# Mutating an antibody Fv against a DUF7828 protein

The target is a DUF7828 domain-containing protein from Enterobacterales.

Target sequence (residues cited without a prefix): MKQKPVKNALIMFGSAYLVNAEEISPIFGKFYCFYCTSPMIYVCANESQKEHFVHDLTALTYQAADICPYLMPD

Starting Fv (heavy chain H:, light chain L:, each numbered sequentially): VH: QVQLVQSGAEVKKPGSSVKVSCKASGGTISKYAVSWVRQAPGQGLEWMGGIILIFGEINYAQKFQGRVTITADESTSTAYMELSSLRSEDTAVYYCARESENQPFSAFFAIWGQGTMVTVSS VL: DIQMTQSPSTLSASVGDRVTITCRASQSVSSWLAWYQQKPGKAPKLLIYKASNLQSGVPSRFSGSGSGTEFTLTISSLQPDDFATYYCQQSLSYPLTFGGGTKVEIK

Folding the sequences together gives this model.
Amino acid sequence: MKQKPVKNALIMFGSAYLVNAEEISPIFGKFYCFYCTSPMIYVCANESQKEHFVHDLTALTYQAADICPYLMPD
Amino acid sequence: QVQLVQSGAEVKKPGSSVKVSCKASGGTISKYAVSWVRQAPGQGLEWMGGIILIFGEINYAQKFQGRVTITADESTSTAYMELSSLRSEDTAVYYCARESENQPFSAFFAIWGQGTMVTVSS
Amino acid sequence: DIQMTQSPSTLSASVGDRVTITCRASQSVSSWLAWYQQKPGKAPKLLIYKASNLQSGVPSRFSGSGSGTEFTLTISSLQPDDFATYYCQQSLSYPLTFGGGTKVEIK
Repeated sequence: MKQKPVKNALIMFGSAYLVNAEEISPIFGKFYCFYCTSPMIYVCANESQKEHFVHDLTALTYQAADICPYLMPD
Repeated sequence: QVQLVQSGAEVKKPGSSVKVSCKASGGTISKYAVSWVRQAPGQGLEWMGGIILIFGEINYAQKFQGRVTITADESTSTAYMELSSLRSEDTAVYYCARESENQPFSAFFAIWGQGTMVTVSS
Repeated sequence: DIQMTQSPSTLSASVGDRVTITCRASQSVSSWLAWYQQKPGKAPKLLIYKASNLQSGVPSRFSGSGSGTEFTLTISSLQPDDFATYYCQQSLSYPLTFGGGTKVEIK
């Protein structure tokens, strides 16, 4: 399973808020994909990419792998 | 312009508790990180814990876990910090601090209360 | 916990000098670092956020640089108003932690 980096994710505490990885500190909670609601991992900036989110591939549901535009079969 | 106004100075005996208030005027606290930071005389800044009220999230530094309680009241735009089982080494100025509207969820604090001196003496 | 170590702990400089203060993190904080100025009897004032961004209303002689584990606050030309103690603070992980402070004395 391959995936694309994502700039925005949901943070969910009773309500859902769309947040940008460059603007939110990872201390503020658990992140979820806007499209499939699967858990996301915050990735710090490196030389090639700014801060972003990636899917936690160990926590995907079977249905999430089918519907999410950021997930690709290998 | 948002201001944080804290309750007045307190003198306490060892073993007692103190509750410091932090009221936002000209704004709100509910959708921003609010932290409590203390400073012993002649010493540096020490983070105690913080709250994001709309998330219902409260976090404490492990050093204070079990002695500190942080709460907030959205209707009055007031945050509270209660420290129990006071010791002489808890003598410090206690600050509340909030993020600016421009960097929400960053935990960078642009707005600070004036500080509350708490003196613990036997 | 991420420990933040500042150096030097005390620094003496003349008006007009270029002043450099360093902050080292015990593990990477990426760019999640702020700098504060504190004068005696006053609350801290935010100078720099996200390692290098100047807070509104802060004079342009202040600048921040660095990422990962090593960060620098620079005052390009020290002014009398800059006599203060400076603190770094990381917000990458709980608990939030501050450096021990750098006292800048003007003489």

All structures and binding changes here are computational predictions, not experimental observations.

## 1. L:S30L

Problem: L:Ser30, in CDR-L1, rests against the target's Cys44. Describe the predicted binding consequence of L:S30L or two.

Solution: Steep decline. Leucine cannot be placed with confidence, so its contacts are unknown. The site may have room only for a small side chain.

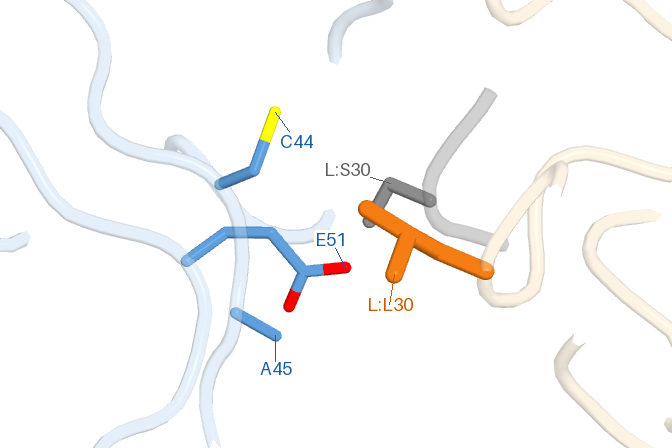
L:S30L beside Cys44, Ala45 and Glu51, with the old side chain gray, the new one orange and target residues blue. Only one of the repeated predictions is pictured each time, with dashes for its possible hydrogen bonds; the text follows the consensus of the predictions, so the two can differ.

## 2. L:S30R

Problem: L:S30R replaces the same serine on Cys44 with a long, positively charged arginine. Is this variant likely to gain or lose affinity?

Solution: It is predicted to lose a great deal, and again no reliable pose emerges. Since greasy and charged replacements both fail, size is the likelier cause.

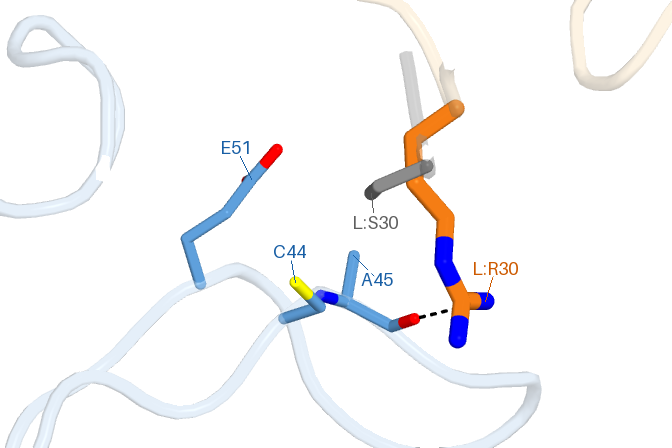
L:S30R with the target's Cys44, Ala45 and Glu51.

## 3. L:L96I

Problem: L:Leu96, in CDR-L3, only grazes Ile27. Categorise L:L96I: affinity-enhancing, affinity-reducing or affinity-neutral.

Solution: Affinity-neutral, as modelled. Isoleucine does pack against Ile27, but rearranging the same hydrocarbon probably buries too little extra surface to matter.

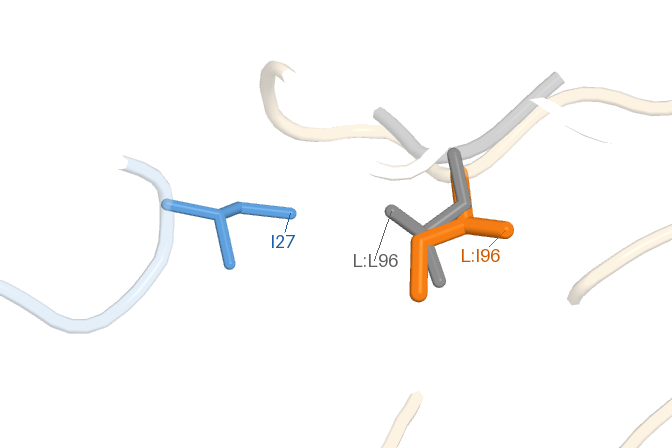
L:L96I with the target's Ile27.

## 4. L:L92D

Problem: L:Leu92, also in CDR-L3, lies against Pro26. Tighter or looser binding after L:L92D?

Solution: Looser, by prediction. Aspartate merely brushes Ser25, Pro26, Ile27 and Cys44, although L:Trp32 gains contact with Glu22. A short, charged side chain is probably a poor cover for the nonpolar proline ring.

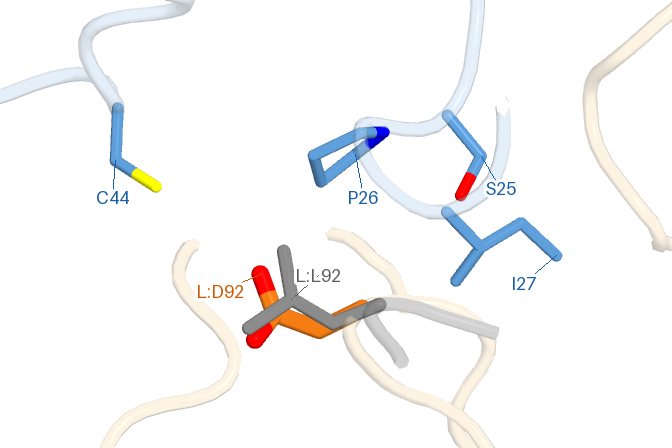
L:L92D with the target's Ser25, Pro26, Ile27 and Cys44.

## 5. H:E57I

Problem: H:Glu57, in CDR-H2, makes glancing contact with Phe13, Ile27 and Phe28. Does the H:E57I variant hold onto the target as well as before?

Solution: Yes, it is expected to hold about as well. Isoleucine settles against Phe13 and Phe28, and L:Trp32 reaches Glu22. The contacts do not explain why this hydrophobic match brings no gain.

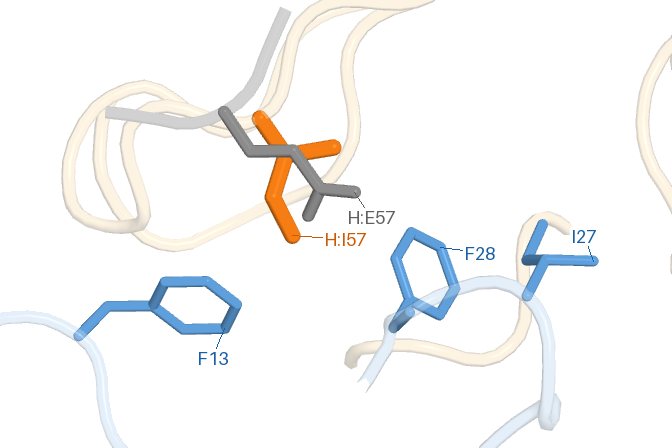
H:E57I with the target's Phe13, Ile27 and Phe28.

## 6. H:F105V

Problem: H:Phe105, in CDR-H3, packs against Ile24 and Phe28 and shares a backbone-to-backbone hydrogen bond with Ser25. Does H:F105V damage the interface?

Solution: Yes, predicted binding suffers. The valine's placement is uncertain, but it is plausibly too short to span the hydrophobic surface that the ring covers.

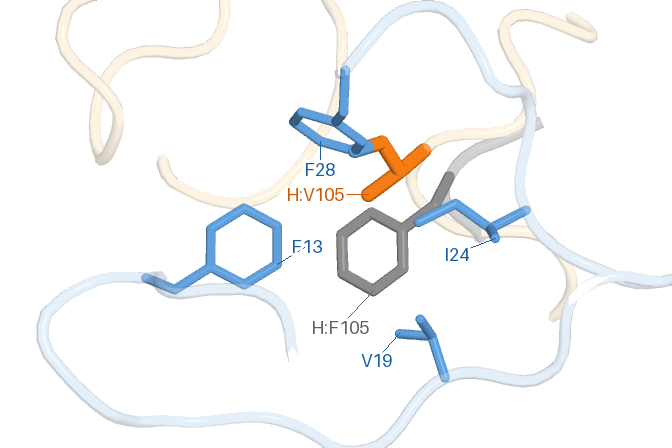
H:F105V with the target's Phe13, Val19, Ile24 and Phe28.

## 7. H:F55L

Problem: H:Phe55, in CDR-H2, sits on Ile11 and Phe13. Describe the predicted binding consequence of H:F55L or two.

Solution: Essentially none. Leucine keeps both contacts, suggesting that they do not require an aromatic ring.

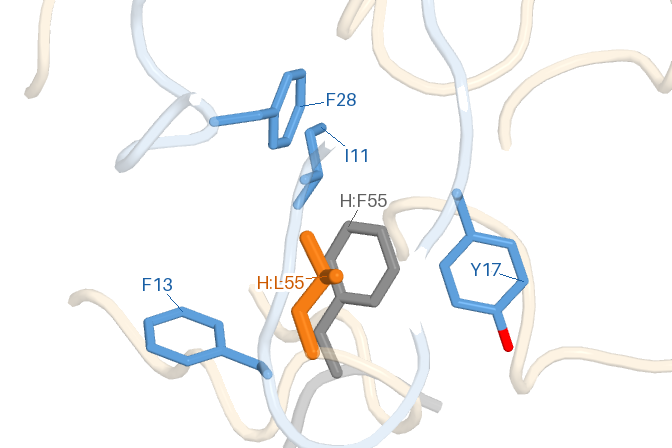
H:F55L with the target's Ile11, Phe13, Tyr17 and Phe28.

## 8. H:E99D

Problem: H:Glu99, in CDR-H3, hardly reaches Phe28. Assess whether H:E99D is likely to gain or lose affinity.

Solution: Likely neither; computed affinity holds. The shorter aspartate keeps the charge and makes no lasting target contact, so the original touch probably contributes little.

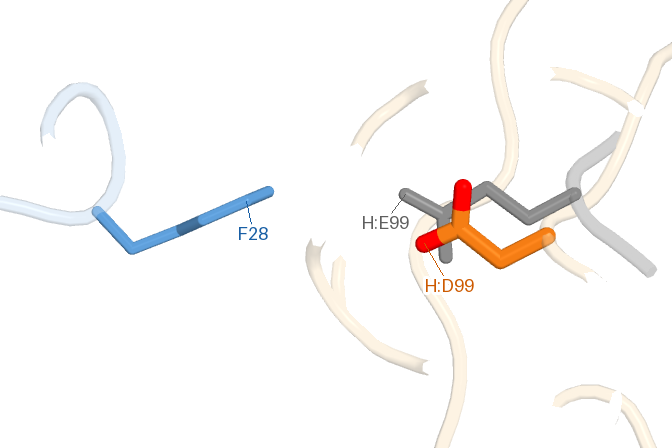
H:E99D with the target's Phe28.

## 9. H:F55P

Problem: H:F55P puts a compact, rigid proline where H:Phe55 meets Ile11 and Phe13. Is the mutation affinity-enhancing, affinity-reducing or affinity-neutral?

Solution: The prediction is affinity-neutral. Proline retains only Phe13, which implies that this position's contact with Ile11 is dispensable.

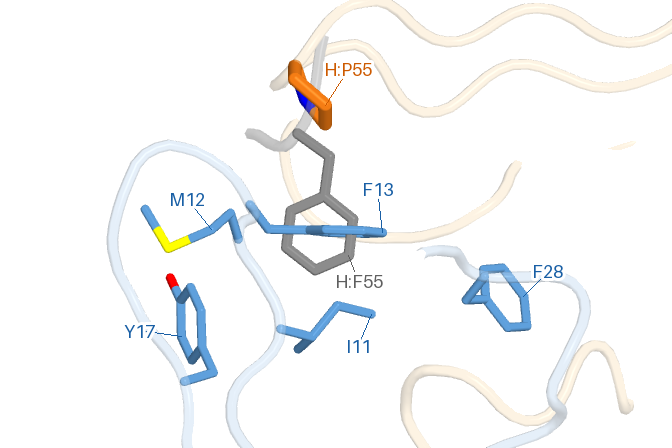
H:F55P with the target's Ile11, Met12, Phe13, Tyr17 and Phe28.

## 10. L:K50N

Problem: L:Lys50, in CDR-L2, forms a salt bridge with Glu51 and a hydrogen bond to the backbone of Glu22. Tighter or looser binding after L:K50N?

Solution: Modelled binding is looser, with no dependable pose for asparagine. Being neutral, it cannot form the salt bridge, and it may be too short to reach Glu22.

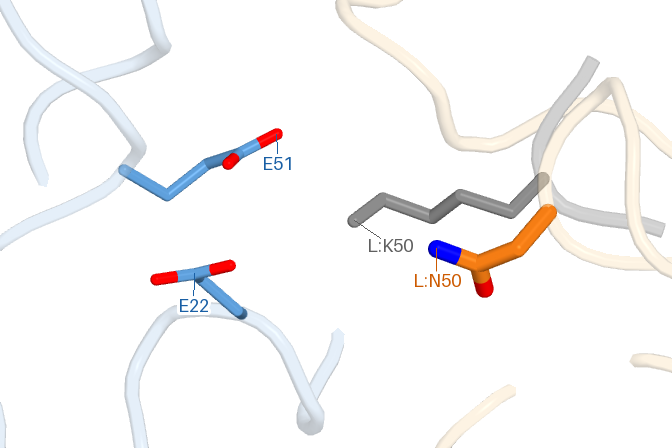
L:K50N with the target's Glu22 and Glu51.

## 11. L:L92W

Problem: L:L92W replaces the leucine on Pro26 with tryptophan. Does this variant hold onto the target as well as before?

Solution: No, it is predicted to hold less well. Tryptophan keeps Pro26 and adds Tyr42 and Cys44, while L:Ser30 loses Cys44. The large ring may crowd its neighbours. Together with the aspartate result, this suggests a preference for a medium-sized hydrophobic residue.

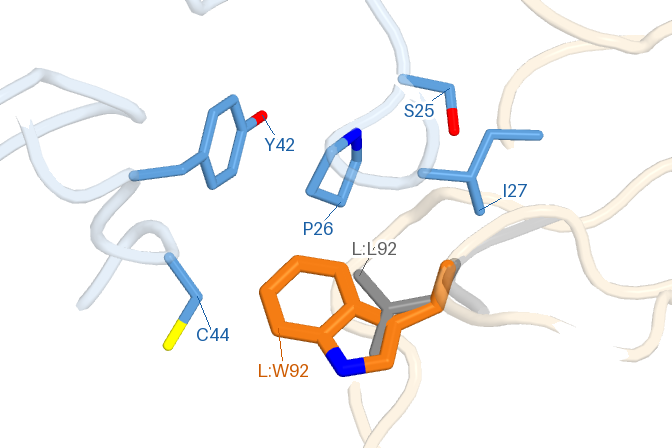
L:L92W with the target's Ser25, Pro26, Ile27, Tyr42 and Cys44.

## 12. H:S106D

Problem: H:Ser106, in CDR-H3, skims Glu23, Ser25 and Phe28. Can you tell whether H:S106D damages the interface?

Solution: Binding is expected to hold. Aspartate makes the same faint contacts, and H:Phe55 picks up Phe28. The position seems too loosely engaged for the new charge to count. The starting Fv remains the best design so far.

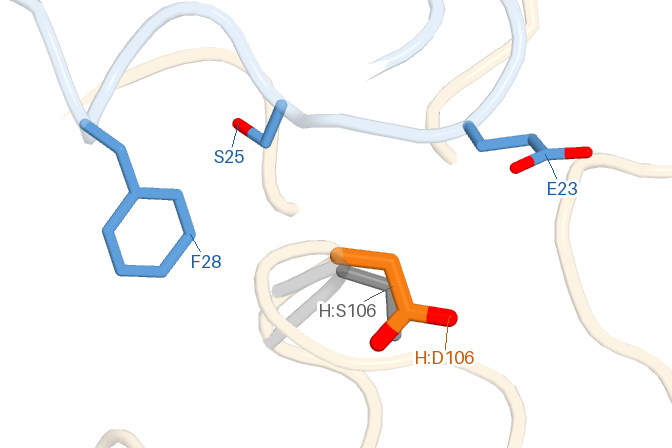
H:S106D with the target's Glu23, Ser25 and Phe28.

## 13. H:I54N

Problem: H:Ile54, in CDR-H2, leans on Tyr17 in a target strand. Describe the predicted binding consequence of H:I54N or two.

Solution: Improvement, making this the best design so far. Asparagine lies against Phe13 instead, H:Ile52 also gains Phe13, and H:Phe55 lets go of Ile11. The benefit may come from the loop resettling around Phe13 once the branched, greasy isoleucine is gone.

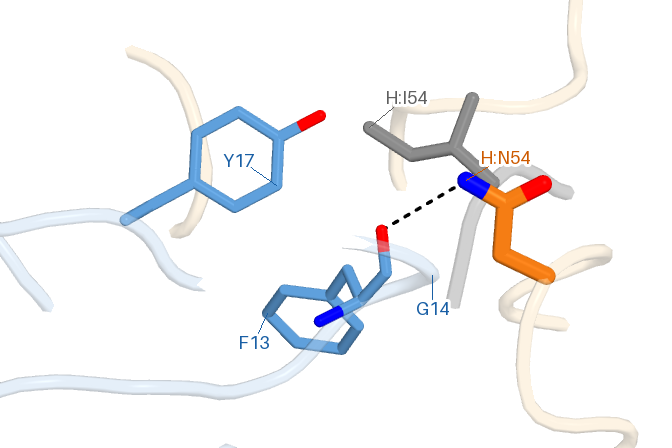
H:I54N with the target's Phe13, Gly14 and Tyr17.

## 14. H:F105S

Problem: With H:I54N carried forward, H:Phe105 contacts Phe13, Val19, Ile24 and Phe28 and keeps its backbone bond to Ser25. Is H:F105S likely to gain or lose affinity?

Solution: A large loss is predicted. Serine retains Ile24, Phe28 and the backbone bond, but not Phe13 or Val19. As with valine, the likely problem is too little bulk to cover this hydrophobic patch.

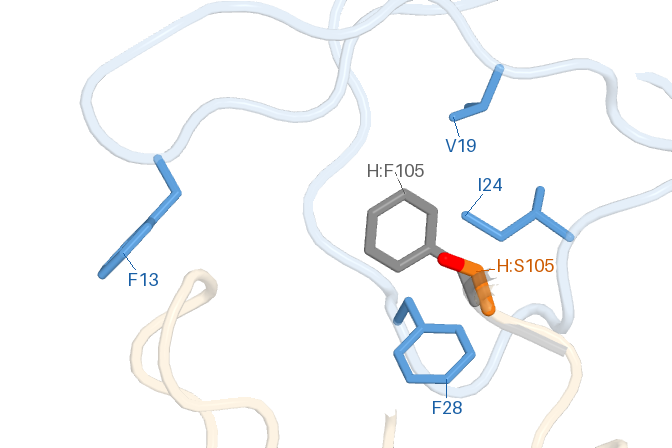
H:F105S with the target's Phe13, Val19, Ile24 and Phe28.

## 15. H:F55K

Problem: In the best design so far, H:Phe55 packs only against Phe13. Categorise H:F55K: affinity-enhancing, affinity-reducing or affinity-neutral.

Solution: Affinity-enhancing, as computed, so H:I54N + H:F55K becomes the best design so far. Lysine lies along Phe13, Phe28 and Gly29 and hydrogen-bonds to the Gly29 backbone. Elsewhere, L:Ser30 gains a hydrogen bond to Glu51, L:Leu92 meets Cys44 and L:Trp32 loses Pro26.

A long hydrocarbon stem with a polar tip may offer what leucine and proline cannot, though those variants lack H:I54N and are not strictly comparable.

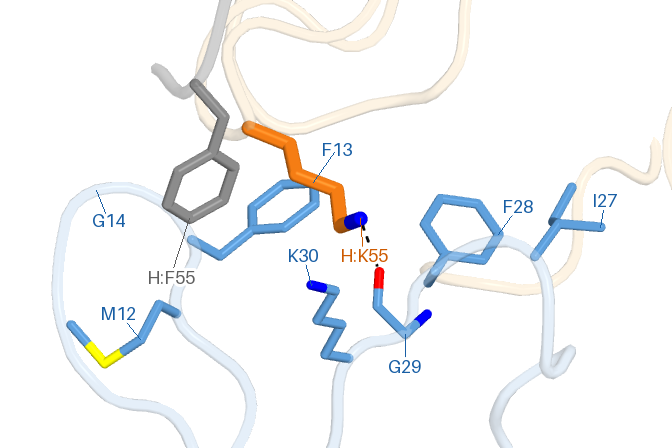
H:F55K with target residues including Phe13, Phe28 and Gly29.

## 16. L:Y94M

Problem: L:Tyr94, in CDR-L3, rests on Ile27. Tighter or looser binding after L:Y94M?

Solution: Neither, by prediction, and tyrosine stays. Methionine also covers Ile27, so a nonpolar surface seems sufficient. H:Asn54 loses Phe13, and H:Lys55 loses Phe28 and its Gly29 hydrogen bond, which cautions against crediting the earlier gains to those contacts alone.

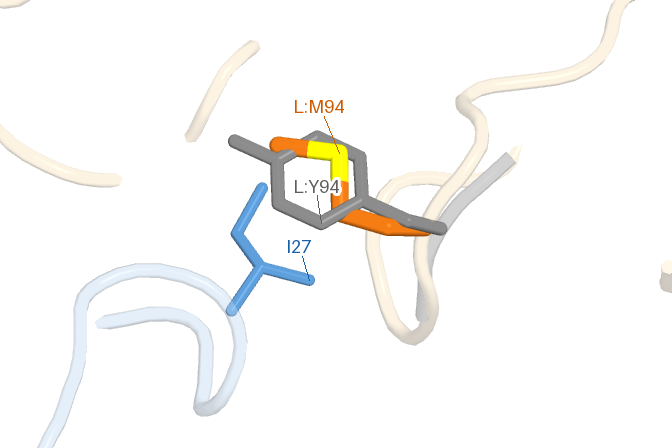
L:Y94M with the target's Ile27.

## 17. L:W32V

Problem: L:Trp32, in CDR-L1, stretches across Glu23, Ile24 and Ser25 and hydrogen-bonds to Tyr42. Does the L:W32V variant hold on as well as before?

Solution: No, its modelled hold is far weaker. Valine keeps only Ser25, and probably fails because it lacks the indole's broad face and hydrogen-bond donor.

H:Lys55 also stops packing against Phe28 and shifts its hydrogen bond from the backbone of Gly29 to that of Phe28. New contacts, from H:Phe105 to Tyr17 and from the L:Ser31 backbone to Glu51, do not compensate.

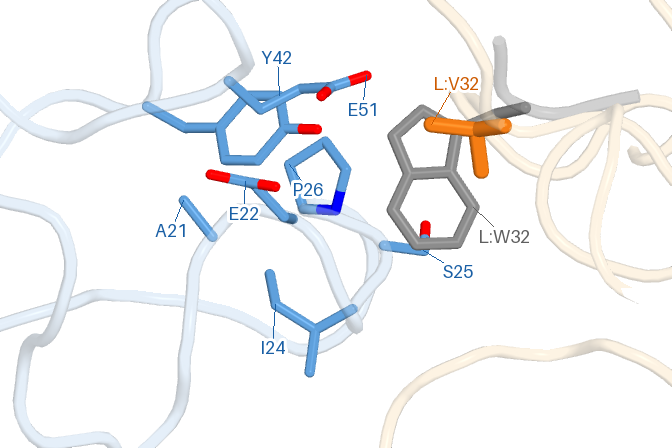
L:W32V with target residues including Ile24, Ser25, Pro26 and Tyr42.

## 18. H:F105W

Problem: H:Phe105 now touches Ile11, Phe13, Val19, Ile24 and Phe28, with its backbone bonded to Ser25. Does H:F105W damage the interface?

Solution: No, it is predicted to benefit binding, and the mutation is kept. Tryptophan preserves all those interactions and adds Tyr17. H:Lys31 also meets Tyr17, and L:Trp32 gains Glu22 and Pro26. Meanwhile H:Lys55 loses Phe28, L:Leu92 loses Cys44 and L:Ser30 loses its bond to Glu51. The larger ring probably fills the hydrophobic patch more completely, consistent with the losses for valine and serine.

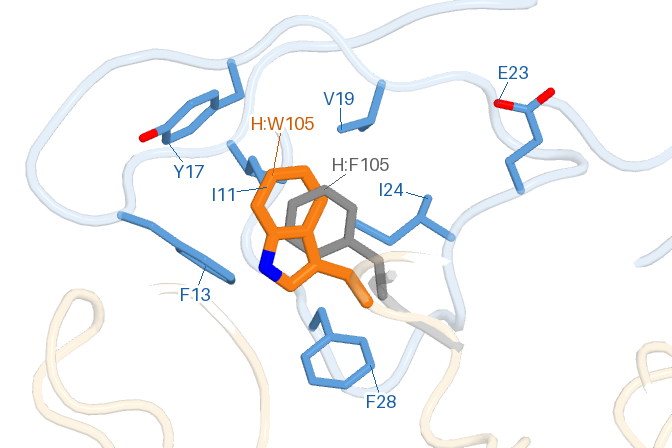
H:F105W with target residues including Ile11, Phe13, Tyr17, Val19, Ile24 and Phe28.

## What the target wants from a binder

The best design overall is H:I54N + H:F55K + H:F105W. It is predicted to bind far better than the starting Fv, through a confidently modelled interface.

Final sequence: VH: QVQLVQSGAEVKKPGSSVKVSCKASGGTISKYAVSWVRQAPGQGLEWMGGIILNKGEINYAQKFQGRVTITADESTSTAYMELSSLRSEDTAVYYCARESENQPWSAFFAIWGQGTMVTVSS VL: DIQMTQSPSTLSASVGDRVTITCRASQSVSSWLAWYQQKPGKAPKLLIYKASNLQSGVPSRFSGSGSGTEFTLTISSLQPDDFATYYCQQSLSYPLTFGGGTKVEIK

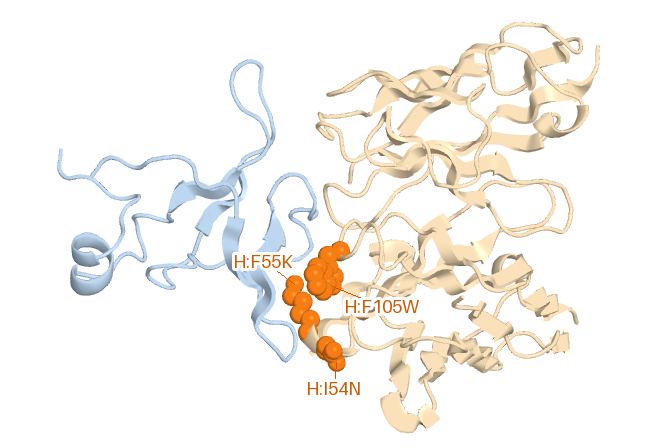
The final complex, with the target pale blue, the binder pale orange and the mutated side chains as orange spheres.

The predictions favor two large aromatic anchors. H:Trp105 covers the hydrophobic patch of Ile11, Phe13, Tyr17, Val19, Ile24 and Phe28, while L:Trp32 lies along the loop from Glu22 to Pro26 and hydrogen-bonds to Tyr42. Around them, the favored residues are a positively charged L:Lys50 for Glu51, a small L:Ser30 beside Cys44 and a medium-sized, nonpolar L:Leu92 on Pro26.

In CDR-H2, the predictions prefer H:Asn54 and H:Lys55 to the original hydrophobic pair. In the final design both touch Phe13, the H:Asn54 backbone bonds to that of Gly14, and H:Lys55 bonds to the Gly29 backbone.

The predictions argue against shrinking either anchor, enlarging L:Ser30, giving up the charge and reach of L:Lys50, or making L:Leu92 acidic or very bulky. The mutations tried at H:Glu57, H:Glu99, H:Ser106, L:Tyr94 and L:Leu96 change little, even where they add packing, so extra contacts alone do not ensure tighter predicted binding.